The target is the uncharacterized protein TP_0599 from Treponema pallidum.

Target sequence: MMQLRCACERVFDIEHETVISLDEHPEFVARIQQGDFLSYQCPACGARIRAEIKTEFVWHAKNVHLLLVPERERLRCLAFCAGMHMSDGDSADFCEPFVLREHQTPVIGYAELADRVAILAWDLNPEIVEAVKFFVLEGAPHLGDKRVSCFFERCVGDTGSRVMELHVYGIREQQTAIMPVPMNVYERVERERGKQAELFEALYVGAYLSYKNVFTDA

Starting minibinder: MSEDFKDLITFYMFVIFISKNNVEVEVVEFPLNFGGDKKDRKTEEESKRAKKEVLEELKKEHKDNPILQKELDEAIDKVDKIKLN

In silico complex, binder last:
Amino acid sequence: MMQLRCACERVFDIEHETVISLDEHPEFVARIQQGDFLSYQCPACGARIRAEIKTEFVWHAKNVHLLLVPERERLRCLAFCAGMHMSDGDSADFCEPFVLREHQTPVIGYAELADRVAILAWDLNPEIVEAVKFFVLEGAPHLGDKRVSCFFERCVGDTGSRVMELHVYGIREQQTAIMPVPMNVYERVERERGKQAELFEALYVGAYLSYKNVFTDA
Amino acid sequence: MSEDFKDLITFYMFVIFISKNNVEVEVVEFPLNFGGDKKDRKTEEESKRAKKEVLEELKKEHKDNPILQKELDEAIDKVDKIKLN
């Protein structure tokens, strides 16, 4: 039992499980991608509220335990993954430390959860997909800004000629940039992985995998 | 970064910009060629069909928006006119 606060100031109770099995509830995979998950209706004003609640998604079929980290905890998660101690300032006396267990793979915010779930649902390797995102954005300099967000949506087409549908936000106001990347790009990045060890190491901050990590300033 | 990946990126510049009532396509020369000097025309033709399927799926998702339907039809026509060497 948890409480949500609506913008209309109504506080109401929701039922939410902190550990969810995607193996036992395969229908949740689609709902996460569609935006129909962790969404609640305010009983007072009818507004829909996305609740970013720290939740573990267990998915044995894909050998992963995803931890949805609320967006408000992004910096705490990143600091933990980097081996940094947030308490070096003076805030440690007032805050619980962020903890990530060894088996957990973090995704920060709902959009990253939906992205990772889509990648896994299509049986793609998230590490390779993140590398593809980096190369596509680097190859288009007007799209290489650290402030853009690139997400995997789906594959389209027949097996021998599929494209990866990437959605990029933040290039132009109120527009989505859709990049249909041929699957050959994914396959080439996969074959070249051994030659690109520095890139693939740079995709990670600890257990946190994101193409954005490659763009981090030294 | 490896120079091999720079070659891959320089052959790919195809972006669909979509908003509530507008579709724009930034069209660059294709094909995508991985590690070779020559274009793979089979892969390019098959990839072109899949790229049009992306636009067709968008039409299905926005079938209640007649302005966007027109914009998507124009974008599909534009993609069809991309020439291959």
């Amino acid at each position: 039992m948890m409480q949500l606060r609506c913008a209309c100031e109504r506080v109401f109770d929701i039922e939410h499980e902190t550990v969810i099995s995607l193996d036992e509830h395969p229908e949740f995979v689609a709902r996460i991608q569609q935006g129909d998950f962790l969404s609640y209706q305010c009983p007072a004003c009818g507004a829909r509220i996305r609740a970013e609640i720290k939740t573990e998604f267990v998915w044995h079929a894909k050998n992963v335990h995803l931890l949805l980290v609320p967006e408000r905890e992004r910096l705490r998660c990143l600091a933990f993954c980097a081996g940094m101690h947030m308490s070096d300032g003076d805030s440690a006396d007032f805050c619980e430390p962020f903890v990530l267990r060894e088996h957990q793979t973090p995704v920060i915010g709902y959009a990253e959860l939906a992205d990772r779930v889509a990648i896994l649902a299509w049986d793609l390797n998230p590490e390779i997909v993140e590398a593809v995102k980096f190369f596509v954005l680097e190859g288009a300099p007007h799209l290489g800004d650290k402030r853009v967000s690139c997400f995997f949506e789906r594959c389209v087409g027949d097996t021998g000629s599929r494209v990866m549908e990437l959605h990029v936000y933040g290039i132009r106001e109120q527009q989505t940039a859709i990049m249909p990347v041929p699957m050959n790009v994914y396959e080439r990045v996969e074959r070249e992985r051994g030659k690109q060890a520095e890139l693939f190491e740079a995709l990670y901050v600890g257990a946190y995998l994101s193409y954005k990590n490659v763009f981090t300033d030294a | 970064m490896s120079e091999d990946f720079k070659d891959l990126i320089t052959f790919y510049m195809f972006v669909i910009f979509i908003s509530k009532n507008n579709v724009e396509v930034e069209v660059v020369e294709f094909p995508l060629n991985f590690g070779g000097d020559k274009k793979d025309r089979k892969t390019e033709e098959e990839s072109k069909r899949a790229k049009k399927e992306v636009l067709e799926e968008l039409k299905k998702e926005h079938k209640d928006n007649p302005i966007l339907q027109k914009e998507l039809d124009e974008a599909i026509d534009k993609v069809d006119k991309i020439k291959l060497n």

Every structure and binding outcome here is a computer prediction, not a measurement.

What happens when the starting binder, our first template, takes the swaps I18→K and P31→H? Predicted binding is sharply reduced. In the template, I18 on strand 1 pairs its backbone with the target's T176 and rests against T176 and I178, while P31 on strand 2 has no stable contact. A lysine may be a poor match for that partly nonpolar patch, but the model cannot place this candidate reliably, and the swaps are not separated.

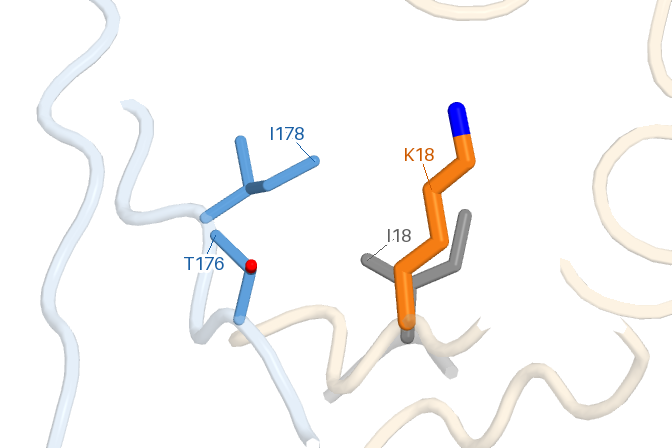
I18→K by target T176 and I178, with the old side chain gray, the new one orange and target residues blue. Dashes in these pictures mark polar contacts in a single prediction; the text goes by what most predictions agree on, which may be fewer bonds.

How about I16→T on strand 1 with L58→Y on helix 2? This candidate comes out behind in the prediction. T16 keeps the backbone hydrogen bond to target I178, and Y58 still touches I178 while adding hydrogen bonds to target E165 and H167. Extra polar contacts evidently do not guarantee a gain, perhaps because polar groups must shed water to make them.

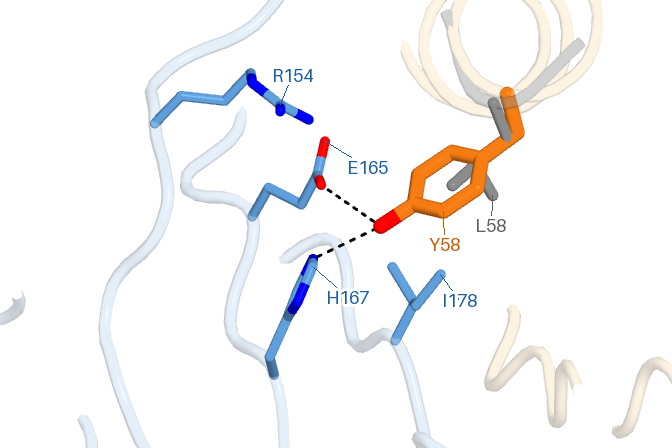
L58→Y with target E165, H167 and I178.

Does a larger ring on strand 1, F17→W, make a difference? Predicted binding is essentially unchanged. Phenylalanine lies against the target's R172 and A177, and tryptophan also reaches I171 and Q175. Contacts lost near the binder's N-terminus may offset that wider reach.

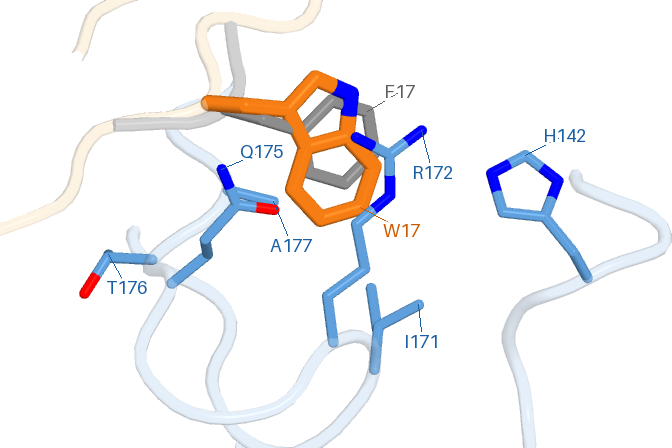
F17→W among target I171, R172, Q175 and A177.

What do V15→M and R49→H do together? The pair is computed to be unfavorable. V15 on strand 1 sits against target M179, whereas R49 on helix 2 only grazes target D158. A longer side chain at 15 might crowd the paired strands, but without a dependable model of the complex that is a guess.

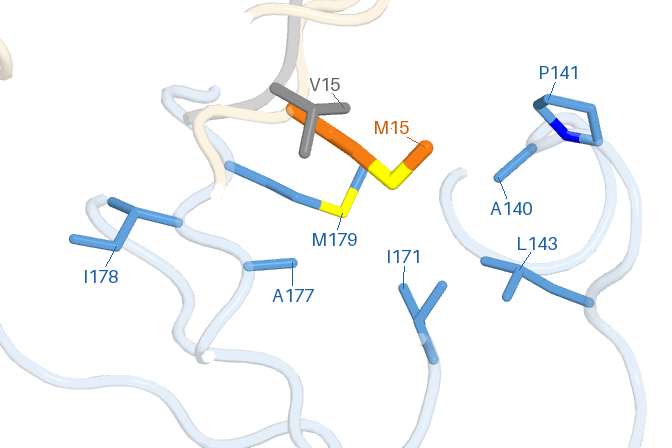
V15→M near target L143, A177 and M179.

And leucine at both the N-terminus and helix 2, M1→L and K51→L? Predicted binding is greatly improved, and this becomes the template. L1 gives up methionine's contact with target F134, and L51 only brushes target P180, where lysine lay against both V163 and P180. Elsewhere, the binder's V28 and F30 settle onto target A140 and G139, and its R49 hydrogen bonds to the backbone of target S161. Removing a charge from a nonpolar patch may let the binder seat better, though neither swap can be credited alone.

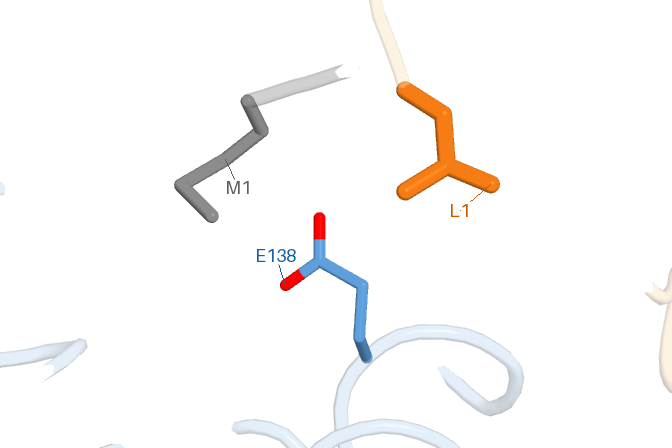
M1→L near target E138, with the old binder laid onto the new pose.

Where do I9→T, P31→H and L51→A lead? The candidate comes out ahead in the prediction, so all three are carried forward. T9 on helix 1 hydrogen bonds to target R188, where isoleucine had no lasting partner. Position 31 trades a faint touch on target G139 for one on F135, and A51 skims target P180 as leucine did. Since H31 is tolerated here, I18→K looks the likelier cause of the earlier drop.

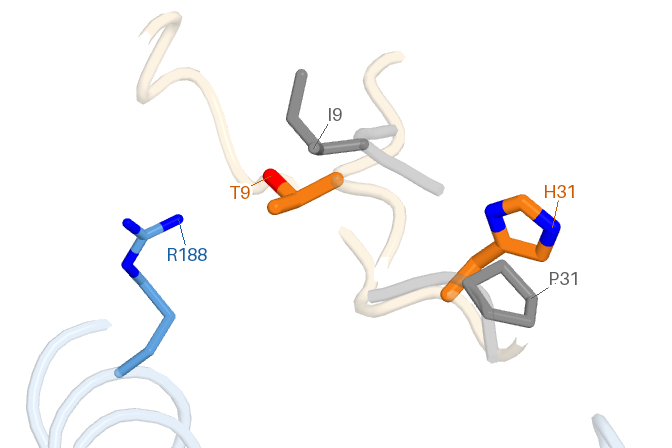
I9→T and P31→H with target R188, the old binder laid onto the new pose.

What if F11→V on strand 1 joins the loop swaps L32→W and F34→Y? By the model, the candidate is about as likely to bind as the template. V11 loses contact with target V185, W32 picks it up, and Y34 adds target F135 while keeping Q196. The packing seems mostly to be redistributed.

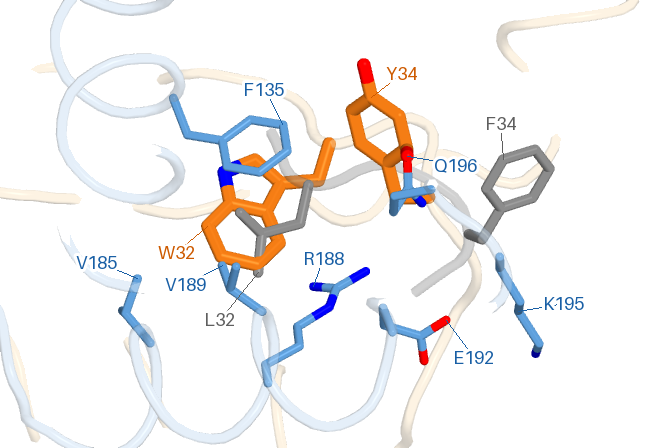
L32→W and F34→Y by target F135, V185, R188 and Q196.

Does the loop swap N33→P matter? The prediction hardly moves. Proline preserves both the contact with target F135 and the backbone hydrogen bond to target Q196, suggesting that asparagine's amide side chain is dispensable.

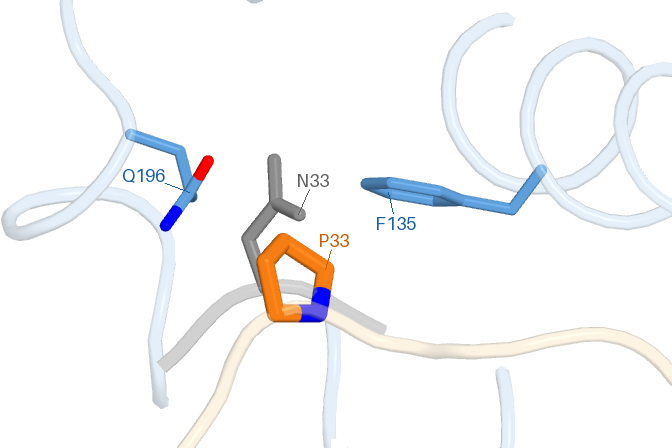
N33→P beside target F135 and Q196.

What comes of removing a charge from helix 2 with E53→L? The swap is computed to be neutral. Leucine covers the same target residues, V156, G157 and V163, but cannot make glutamate's hydrogen bond to the G157 backbone. A greasier contact may roughly repay the lost bond.

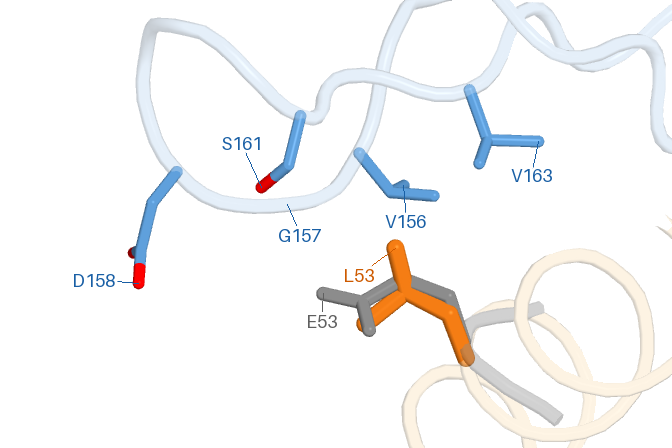
E53→L against target V156, G157 and V163.

How does F17→W fare alongside D7→G and I82→M? Predicted binding stays about level. Positions 7 and 82 make no consistent contact before or after. W17 gains target I171 and R172 but lets go of Q175, and again the larger ring brings no evident benefit.

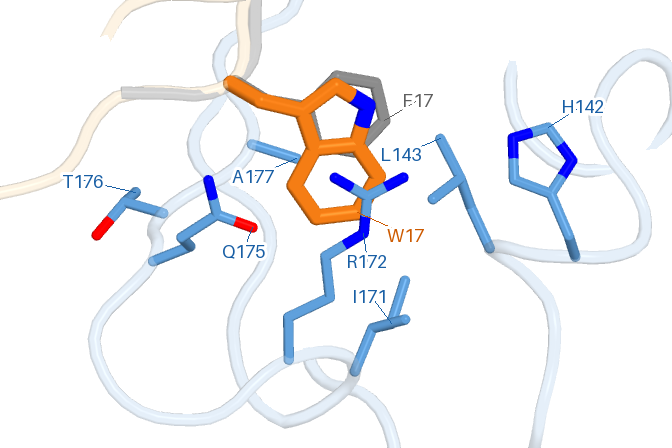
F17→W with target L143, I171, R172 and A177.

What about K42→I, in a binder loop? By the model, this candidate is slightly more likely to bind, and it takes over as the template. Lysine had no settled contact, whereas isoleucine nestles against the target's P182 and V185, a nonpolar surface that plausibly suits it. The binder's E26 also gains a salt bridge to target R172, but its F11 leaves target V185 and its T9 loses target R188, which may limit the gain.

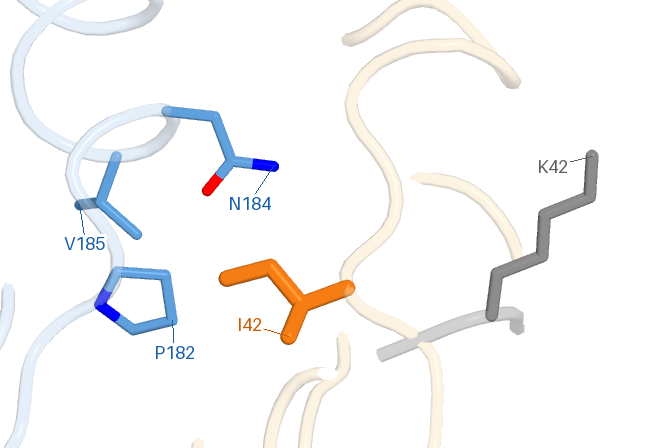
K42→I by target P182 and V185, with the old binder laid onto the new pose.

Do F11→Y, K38→E and R41→F shift the balance? They come out even with the template in the prediction. Position 11 stays off the target. In the loop, E38 forms salt bridges that lysine lacked, with target R188 and R191, and F41 spreads over target N184, V185 and R188, where arginine only grazed N184. Meanwhile the binder's M13 loses target M179 and P180, possibly cancelling those gains.

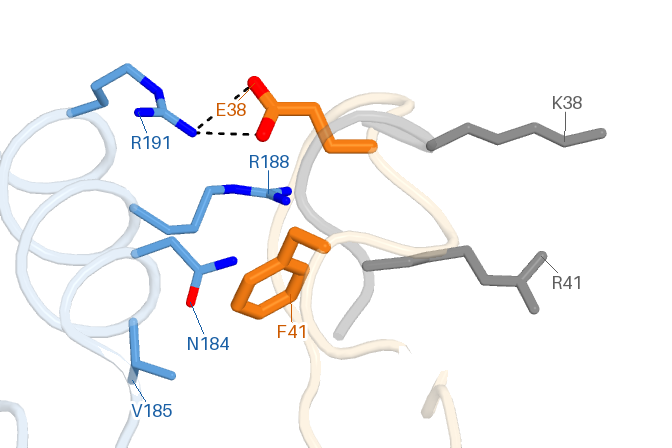
R41→F and K38→E with target N184, V185, R188 and R191.

What does adding a hydroxyl with F17→Y do? It leaves predicted binding much the same. Tyrosine holds on to target R172 and A177 and drops I171. The site appears to accept any of the aromatic rings tried.

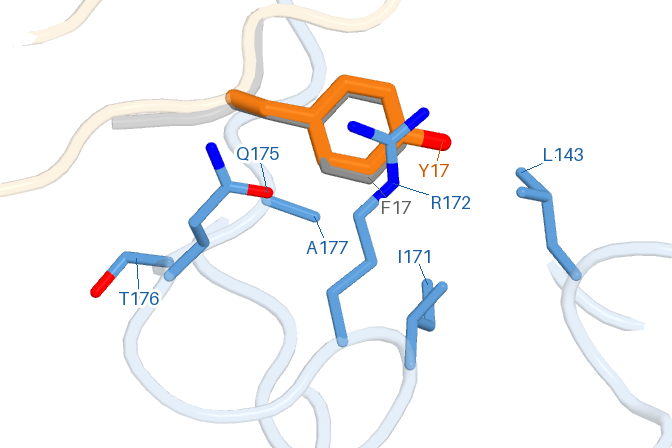
F17→Y near target I171, R172 and A177.

And a ring in place of a loop charge, D40→Y? The model sees no real change. Aspartate touches target R188 and forms a salt bridge with R191, while tyrosine lies against both and hydrogen bonds to R191. These look like comparable ways to engage arginines.

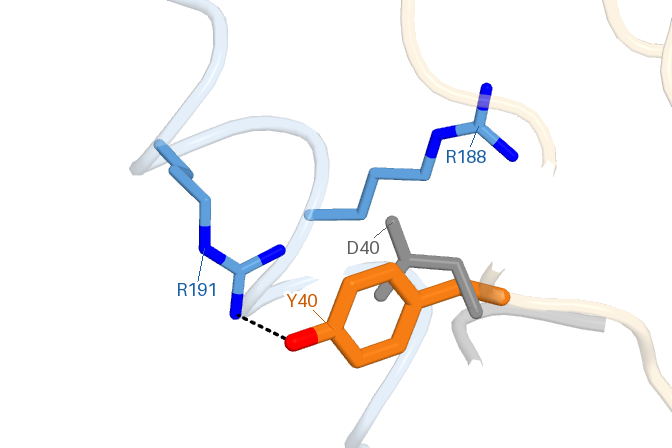
D40→Y beside target R188 and R191.

The best design overall is the K42→I candidate, which also carries M1→L, I9→T, P31→H and K51→A relative to the start. Its predicted binding is far better than the starting binder's, and its interface is modelled with confidence.

Final sequence: LSEDFKDLTTFYMFVIFISKNNVEVEVVEFHLNFGGDKKDRITEEESKRAAKEVLEELKKEHKDNPILQKELDEAIDKVDKIKLN

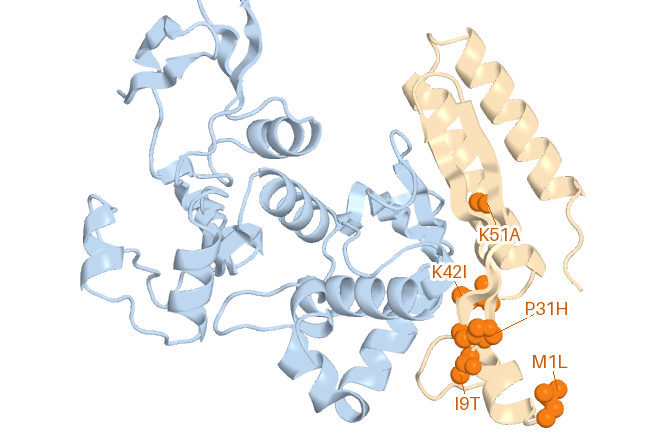
The final complex, with the target pale blue, the binder pale orange and side chains that differ from the start as orange spheres.

So what does this target want? The predictions favor a binder strand that pairs with the target's own, with I16 and I18 bonded to the backbone of target I178 and T176. Nonpolar side chains surround that pairing: the binder's M13 and V15 on target M179, its L58 on target I178, and an aromatic ring at 17 over target A177. Farther out, the binder's hydrophobic V28, F30, L32 and F34 cover the target from F135 to L143, and its I42 meets target P182 and V185. Acidic binder residues face the target's arginines: E24 and E26 at R172, D40 at R191, and E61 at R154.

The better-ranked candidates have uncharged side chains at binder positions 42 and 51. The predictions suggest avoiding lysine at 18, methionine at 15, and threonine at 16 combined with tyrosine at 58, though none of these swaps is tested alone. Larger rings and added salt bridges do not by themselves ensure better predicted binding.